Shaping a minibinder against a mycobacterial acetyltransferase-like protein

The surface covered by this binder is an exposed strand edge, flanked by helices that carry hydrophobic patches and bordered by charged side chains. It belongs to a GCN5-related N-acetyltransferase-like domain-containing protein from Mycobacterium. All structures and binding outcomes described here are computed, not measured at the bench.

The target sequence is: MAALRAATDAEPQVAGKPGPALLTEALTRGEFYAPLVVGDRLDTDIAAANAAALPSLMVLTGVNSARDAVGAVAEQRPTYIGHDLRALLLDADGLAIGPQPQWQISVDGTTLTVAGAQPEEDDSDGLSIVRALAGAVAEAELAGRPFTVESADDTAAQALQHWSLLGTWP

The starting binder, of 65 residues, is: SEDFEEVLESIDLDVWMIPLPDKKNPKRLKIMLLEDDEIIEIDVEADDEEFEKIEGFKGIFRRRR

This is the structural model for those sequences.
């Protein structure tokens, strides 16, 4: 029978990827008031931040897409979304997943309907629809479940199509 | 120390942290690059506006204000 399997699994970490252990190690190197984790991969970078109860900024320069962020389960959901590291020079409140003034989202069962809400000169990075929809999916507890995203007007349809957010999920 | 904006333009991201030191040293930030089981620390200086932007990312700690 398979009784020879070692009782300890001391080194199961994925090499070359930040896990909670490396992040925890970094935190021991000083007294840090408000650390922020920045990363491009939800299942490693962002998940490690969430496991450490730290805020995170997802950037779109690498592995995961904006669509991935919208569908992410709570353990892999970033606090903020930006295009790249220059997002650190923007107003953080505007980068957070959650309601956005540019959009109104209504939820009926498992259908989310997006409508434009205000003229948009404040959406300079084009990600407000991603942040709003990710927030609505999270609030409705639909991540990891089938749901449908619809548009109520052409403005919403264009923004949703740009990020591949329109239609059925997954 | 390095200039914050120039560092942001020169770093290819894999994963990093921006630990904020206490407010006694408001112009100094530490960037930690977490790559291949290594931690690379970069000390940077940010001007007052840049530092204010960074403080806005205090997710959990902002809840304690």
């Amino acid at each position: 029978m398979a009784a020879l399997r070692a009782a300890t699994d001391a080194e199961p970490q994925v090499a070359g990827k930040p896990g909670p252990a490396l992040l925890t190690e970094a935190l021991t190197r000083g007294e840090f008031y408000a650390p922020l984790v920045v990363g491009d991969r939800l299942d490693t970078d962002i998940a490690a931040a969430n496991a450490a109860a730290l805020p995170s900024l997802m950037v779109l320069t690498g592995v995961n897409s904006a669509r991935d962020a919208v569908g992410a389960v709570a353990e892999q959901r970033p606090t903020y979304i930006g295009h790249d590291l220059r997002a650190l020079l923007l107003d953080a409140d505007g980068l957070a997943i959650g309601p956005q003034p540019q959009w109104q989202i209504s939820v009926d069962g498992t259908t989310l309907t997006v409508a434009g809400a205000q003229p948009e000169e404040d959406d300079s990075d084009g990600l407000s629809i991603v942040r709003a929809l990710a927030g609505a999916v999270a609030e409705a507890e639909l991540a990891g479940r089938p749901f449908t995203v619809e548009s109520a007007d052409d403005t919403a349809a264009q923004a949703l199509q740009h990020w591949s957010l329109l239609g059925t999920w997954p | 120390s390095e200039d914050f904006e120039e560092v942001l333009e020169s770093i290819d991201l894999d994963v990093w942290m921006i630990p904020l030191p206490d407010k006694k040293n408001p112009k100094r930030l530490k960037i930690m690059l977490l790559e291949d089981d290594e931690i690379i620390e970069i000390d940077v200086e940010a001007d007052d506006e840049e530092f204010e932007k960074i403080e806005g990312f205090k997710g959990i700690f902002r809840r304690r204000r």

The binder's first strand pairs with the target's edge, W16 and I18 forming backbone hydrogen bonds with target V38 and L36, respectively. On one side, the binder's helices cover target L85, L88 and L89. On the other, its sheet rests against the target helix running from L22 to R29. Each mutant is made from the best binder so far, the incumbent, and its changes are kept only if it is predicted to do better.

The first mutant combines M17->L, L20->M and M32->L. In the binder's sheet, M17 touches target L23 and L27, and M32 touches target A26 and F32, while loop residue L20 bonds to the backbone of target Y33. The predicted interaction suffers. L32 keeps its partners, but M20 moves to target F32 and P35, and L17 makes the V38 and L85 contacts that belonged to W16. The strand appears to have slipped by one residue, though no single change can be blamed.

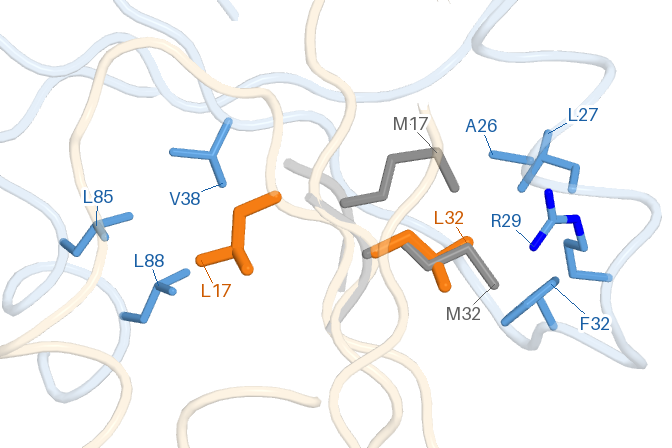
M17->L and M32->L near target A26, L27, F32 and V38, with old side chains gray, new ones orange and target residues blue. These views use one predicted model apiece and draw its polar contacts as dashes; the discussion ignores those that don't recur across predictions.

Next come L13->K, M17->G and I39->L. Loop residue L13 nestles among target V38, G39, V59 and L85, M17 meets L23 and L27, and I39, on the third strand, lies along L22, E25, A26 and R29. The model estimates greatly diminished binding. K13 finds no stable partner, G17 offers only a backbone bond to target V38, and L39 reaches just A26 and R29. Lost hydrophobic burial on both sides of the paired strand is the likely cost.

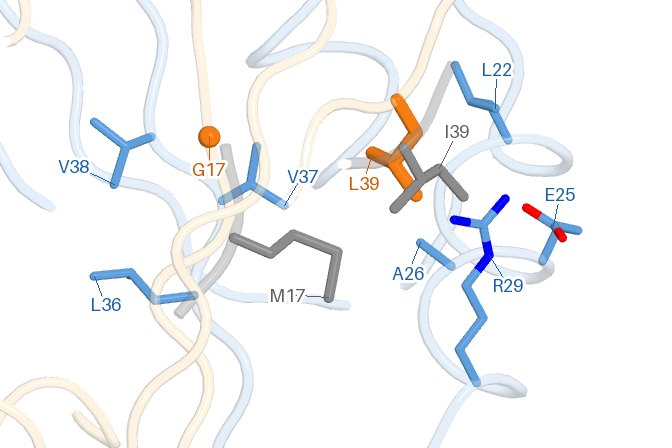
I39->L and M17->G with target L22, E25, A26, R29 and V38.

Another mutant carries L8->M, I39->E and F57->Y. L8, in the first helix, covers target L85, L88 and L89, and I39 lies beside target E25. F57, in the second helix, sits among target L36, Y80, L88, A92 and L95. Predicted affinity turns out far lower. The model cannot place the binder reliably, so there are no new contacts to read. Putting a carboxylate and a hydroxyl at sites of nonpolar packing may be responsible.

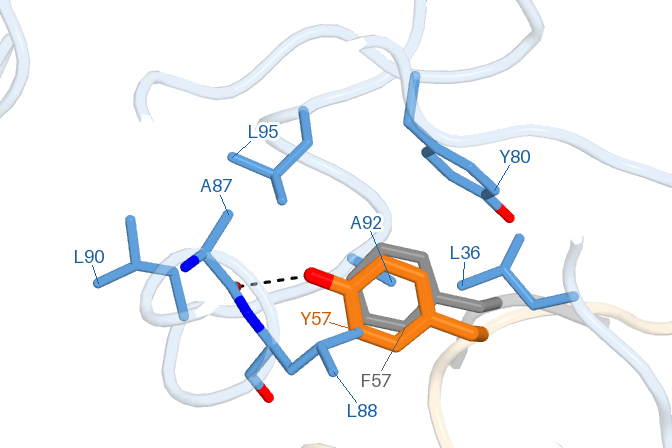
F57->Y with target L36, Y80, L88, A92 and L95.

The changes I11->V, L34->R and E41->K alter a loop contact with target L85, a strand contact with target L22 and L23, and a salt bridge to target R29, respectively. With these in place, modelled binding falls steeply. Again no trustworthy arrangement emerges. Plausibly, arginine suits the leucine patch poorly, and lysine turns an attraction to R29 into repulsion.

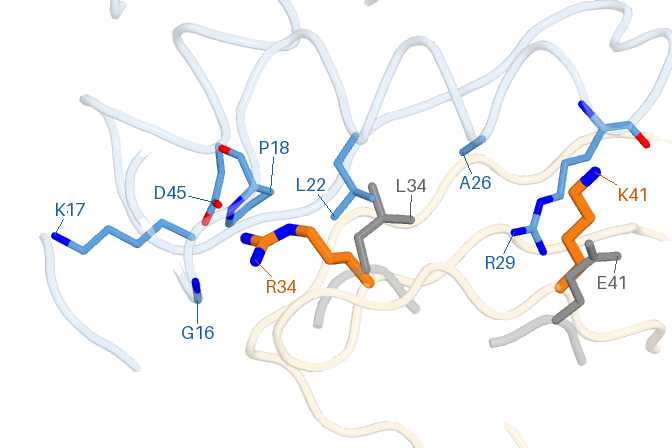
L34->R and E41->K, laid onto the earlier design's pose, near target L22, A26 and R29.

Consider D37->Y, G56->N and R62->I. Loop residue D37 grazes target L22, while in the second helix G56 brushes target Y80 and A92, and R62 hydrogen-bonds to Y80. Computed affinity is much decreased relative to the incumbent. Y37 and N56 make only glancing contacts, and I62 bonds to the backbone of target Y33 instead. That switch suggests a displaced helix end, although the contacts do not readily explain so large a loss.

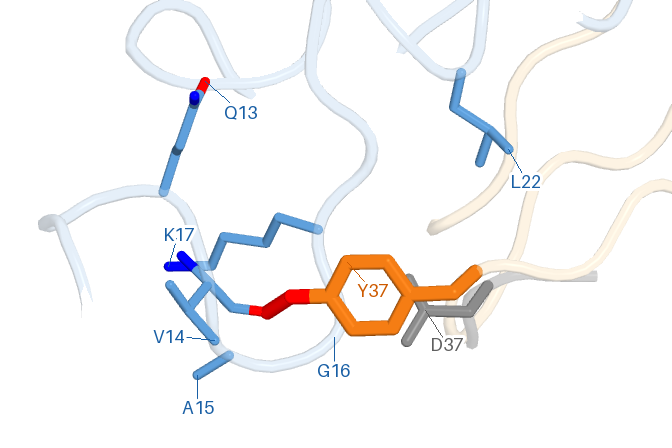
D37->Y beside target Q13 through K17 and L22.

W16->M, M17->L and P19->A all lie in the pairing strand. The side chain of W16 rests on target V38 and L85, M17 on L23 and L27, and P19 on F32. The predicted interaction benefits, and this mutant becomes the incumbent. M16 preserves the tryptophan's contacts, L17 touches target L27 and P35, and A19 touches F32 and P35. Binder D22 also gains a backbone bond to target E31. Removing proline may let the strand settle more comfortably. Since M17->L also appeared in the first mutant, its worth cannot be judged apart from its companions.

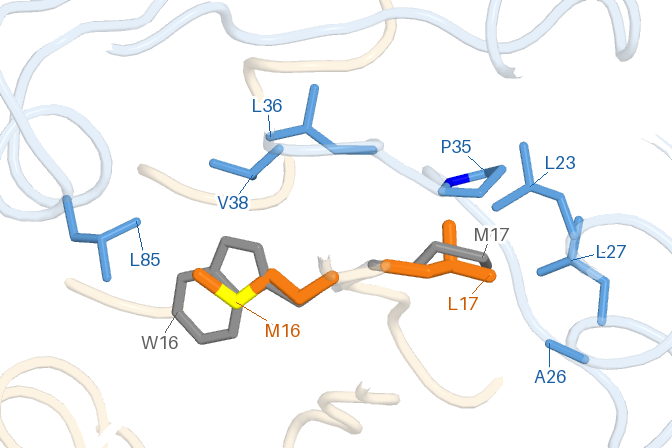
M17->L and W16->M among target L23, L27, P35, V38 and L85.

On this background come D14->V, L20->R and F61->W. Loop residue D14 sits near the like charge of target D40, L20 both bonds to and leans on target Y33, and F61, in the second helix, touches target P55. The model estimates diminished binding. V14 only skims target V38, W61 has no steady partner, and R20 still touches Y33 but loses the backbone bond. The bond from binder D22 goes too. These losses seem to outweigh any relief of charge repulsion.

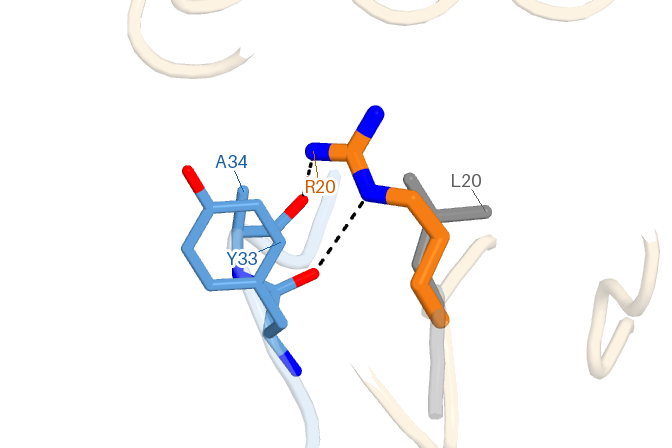
L20->R beside target Y33 and A34.

The next mutant has L8->Q, L17->F and E55->A. Here L8 contacts target L85 and L88, L17 contacts L27 and P35, and helical E55 contacts Y33. Expected affinity turns out lower. F17 adds target A26 and A55 retains Y33, while Q8 trades L88 for R86. A polar amide is probably a poor cover for the target's leucines, though the bulkier F17 may also contribute.

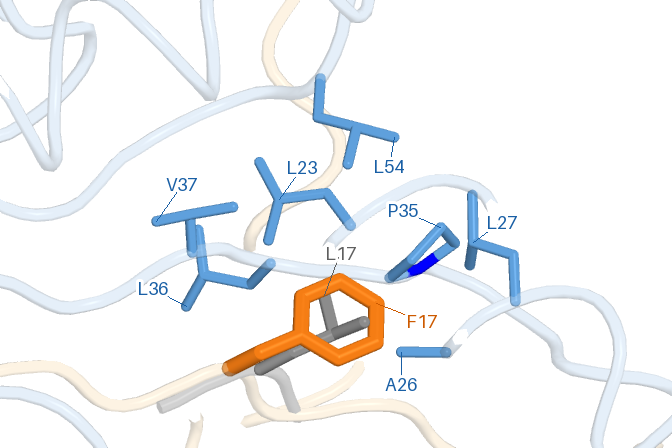
L17->F with target L23, A26, L27 and P35.

Now take M16->A, L20->Y and E38->K. M16 lies against target V38 and L85, L20 holds Y33, and E38, on the third strand, scarcely reaches L22. With these changes, predicted binding falls. Y20 and K38 keep their predecessors' contacts, but A16 retains only its backbone bond, and the salt bridge from binder K53 to target D91 disappears. Alanine is probably too short to supply the packing that methionine or tryptophan provides at position 16.

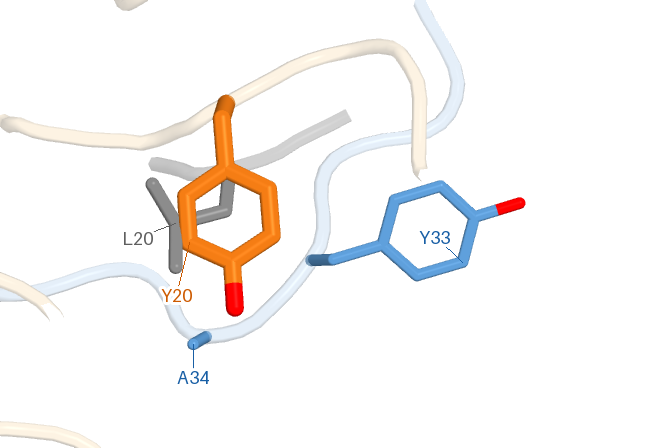
L20->Y next to target Y33 and A34.

E5->K, E9->D and G56->K fall in the binder's helices. E5 touches target L89, E9 has no lasting contact, and G56 lightly meets target Y80 and A92. Computed affinity increases relative to the incumbent, so all three changes are carried forward. K5 rests on target R86 and L89, D9 forms a salt bridge with R86, and K56 pairs with target D91 and D93, while binder K53 gives up D91. Better charge matching around the hydrophobic patch is the likely gain, but the credit cannot be divided.

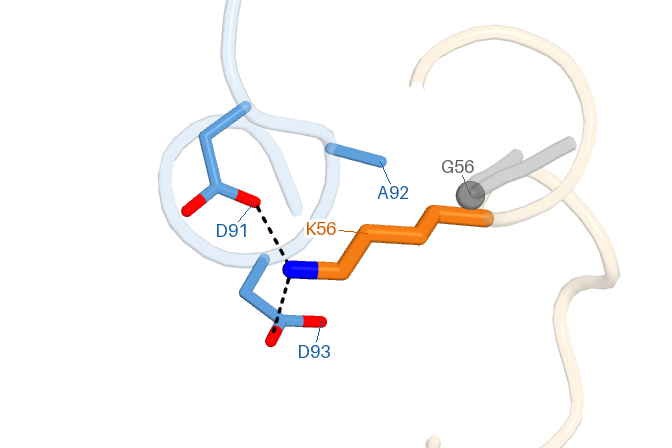
G56->K with target D91, A92 and D93.

The new incumbent receives A19->L, F57->V and R63->F. A19 touches target F32 and P35, F57 fills the pocket between target L36 and L95, and R63, near the binder's end, has no fixed partner. The predicted interaction suffers badly. The binder shifts, with L19 taking the L36 bond and L88 contact formerly made by I18. V57 no longer reaches target L88, A92 or L95, and F63 merely grazes L54. A larger hydrophobic residue at 19 may encourage strand slippage, while valine probably underfills the pocket.

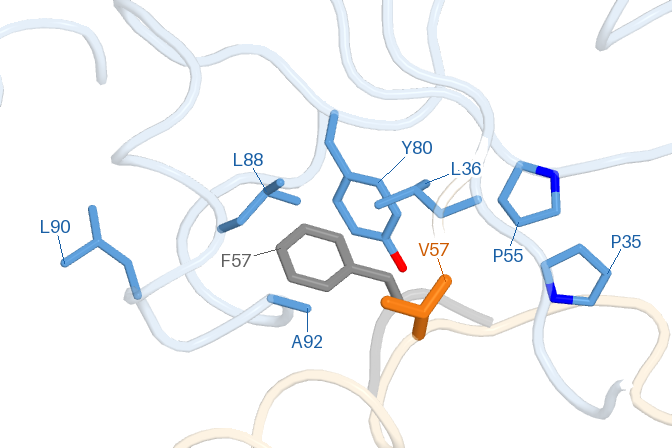
F57->V among target L36, P55, Y80, L88 and A92.

Another combination is L20->Y, K23->P and K56->S. L20 lies on target Y33 and A34, its loop neighbour K23 also touches Y33, and K56 pairs with D91 and D93. The model estimates weaker binding. Y20 loses the backbone bond and makes only faint contact, P23 has no consistent partner, and S56 hydrogen-bonds to the backbone of target A92. A looser loop and the loss of the K56 salt bridges could each matter, even though binder K53 regains D91.

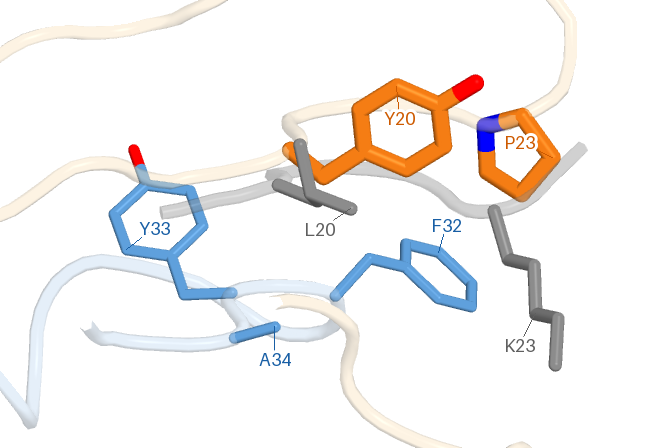
L20->Y and K23->P near target F32, Y33 and A34.

In the mutant with V15->L, L20->W and D37->N, the original V15 touches target P18 and D45, L20 holds Y33 and A34, and D37 brushes L22. Predicted affinity comes out lower. W20 and N37 reproduce the old contacts, but L15 loses target P18 and binder D14 loses a salt bridge to target K17. The start of the pairing strand may be disturbed, though the contacts give no firm explanation.

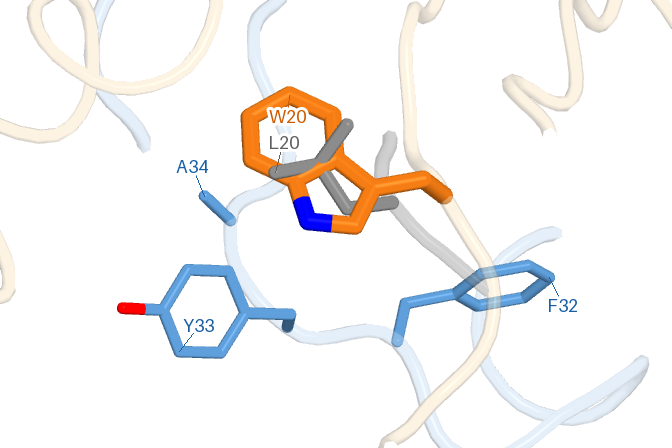
L20->W alongside target F32, Y33 and A34.

Next are L8->Q, I11->T and D36->E. L8 covers target L85, L88 and L89, I11 adds cover on L85, and loop residue D36 bonds to the backbone of target G16. With these in place, modelled binding falls sharply. Q8 keeps only L85, T11 disengages, and E36 just skims target L22. Binder L13 also loses V38 and G39. As with the earlier glutamine at position 8, polar side chains appear ill suited to this leucine patch.

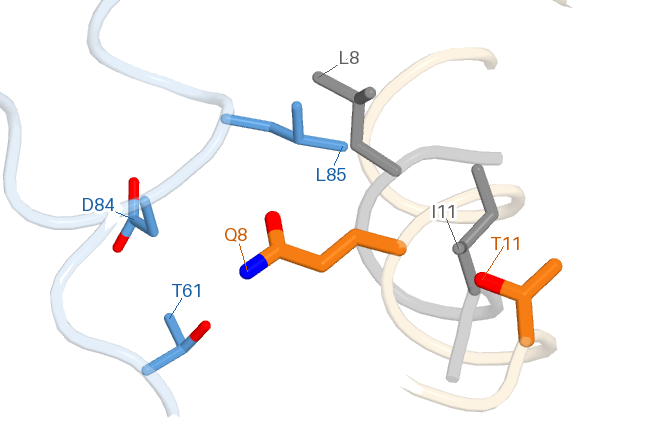
L8->Q and I11->T, with the old binder laid onto the new pose, near target T61, D84 and L85.

Consider L13->V, L17->W and R63->W. L13 contacts target V38, G39 and L85, L17 contacts target L27 and P35 through V37, and R63 is unengaged. Expected affinity is far below the incumbent's. V13 loses its hold, W17 lies against target L23, A26 and V37, and W63 reaches P35. Valine may lack the reach needed at 13, and tryptophan, like phenylalanine before it, may be too bulky at 17.

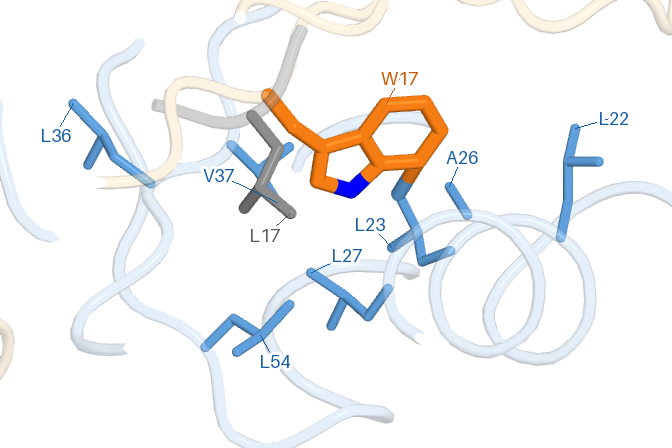
L17->W among target L23, A26, L27, L36 and V37.

The changes K23->P, I54->Y and K58->E involve a loop and the second helix. K23 touches target Y33, I54 touches L88, and K58 hardly meets P55 and Y80. The predicted interaction benefits, making this mutant the incumbent. Y54 and E58 both hydrogen-bond to the backbone of target A34, with Y54 also resting on L36, and P23 keeps the Y33 contact. Satisfying exposed backbone groups plausibly helps. The proline was also present in a losing mutant, and its own effect is unresolved.

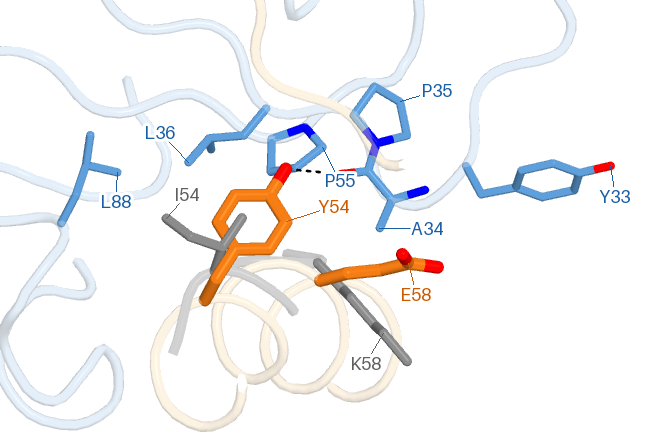
I54->Y and K58->E with target Y33, A34, L36, P55 and L88.

To this design are added I18->A, A19->M and F57->L. I18 bonds to target L36 and touches L88, A19 meets F32 and P35, and F57 occupies its hydrophobic pocket. The model estimates reduced binding. The binder moves, leaving A18 only faintly in contact as M19 assumes its role, and L57 keeps just target Y80 and A92. This echoes the mutant containing A19->L, again suggesting a slipped strand and an underfilled pocket.

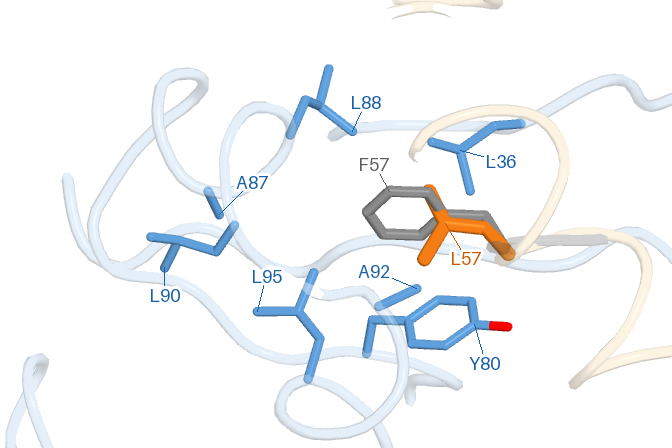
F57->L among target L36, Y80, L88, A92 and L95.

Now take L8->I, L20->A and I39->A. L8 touches target L88 and L89, L20 holds Y33 and A34, and I39 spans the target helix from L22 to R29. Predicted affinity turns out far lower. In a shifted complex, I8 meets target L85, R86 and L88, A20 moves to F32 and P35, and A39 makes no lasting contact. Binder M16 loses its backbone bond to V38. The alanines probably remove packing that helps keep the sheet aligned.

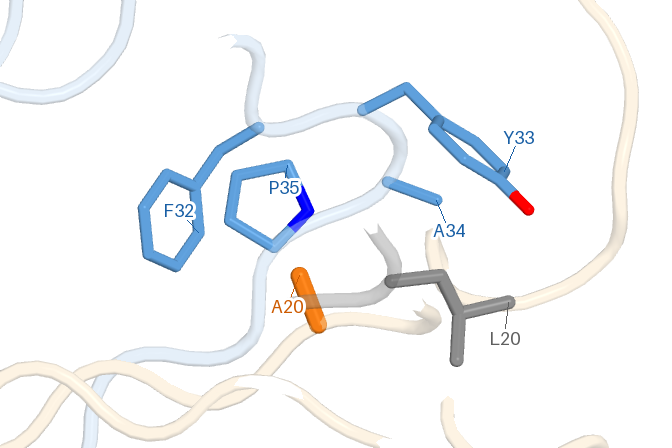
L20->A, with the old binder laid onto the new pose, beside target F32 through P35.

The best design overall is therefore the incumbent carrying E5->K, E9->D, W16->M, M17->L, P19->A, K23->P, I54->Y, G56->K and K58->E. It is predicted to bind far better than the starting design, and its interface is modelled with confidence.

Its sequence is: SEDFKEVLDSIDLDVMLIALPDPKNPKRLKIMLLEDDEIIEIDVEADDEEFEKYEKFEGIFRRRR

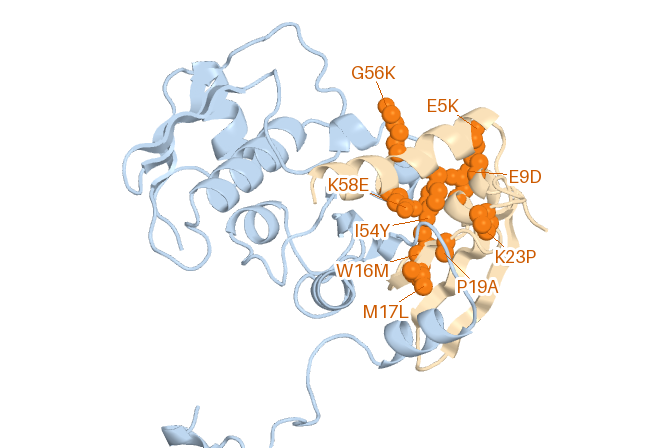
The whole final complex, with the target pale blue, the binder pale orange and side chains that differ from the start as orange spheres.

For this target, the predictions favor a binder strand held in register, with positions 16, 18 and 20 bonded to the backbones of target V38, L36 and Y33. The preferred strand has a long nonpolar side chain at 16, leucine at 17, isoleucine at 18 and a small residue at 19, followed by leucine at 20. Around it, aliphatic residues at binder 8, 11 and 13 cover the target's L85 to L89 patch, hydrophobic residues at 32, 34 and 39 cover the opposite helix, and phenylalanine at 57 fills the pocket by target Y80.

At the rim, the predictions favor acids at binder 9 and 41 facing target R86 and R29, lysine at 56 facing target D91 and D93, and side chains at 54 and 58 that hydrogen-bond to the backbone of target A34. Because changes always came in groups, these preferences are inferences. With that caution, the things to avoid are polar or shortened side chains at the hydrophobic anchors, aromatic bulk at 17, a large residue at 19 and replacement of the leucine at 20.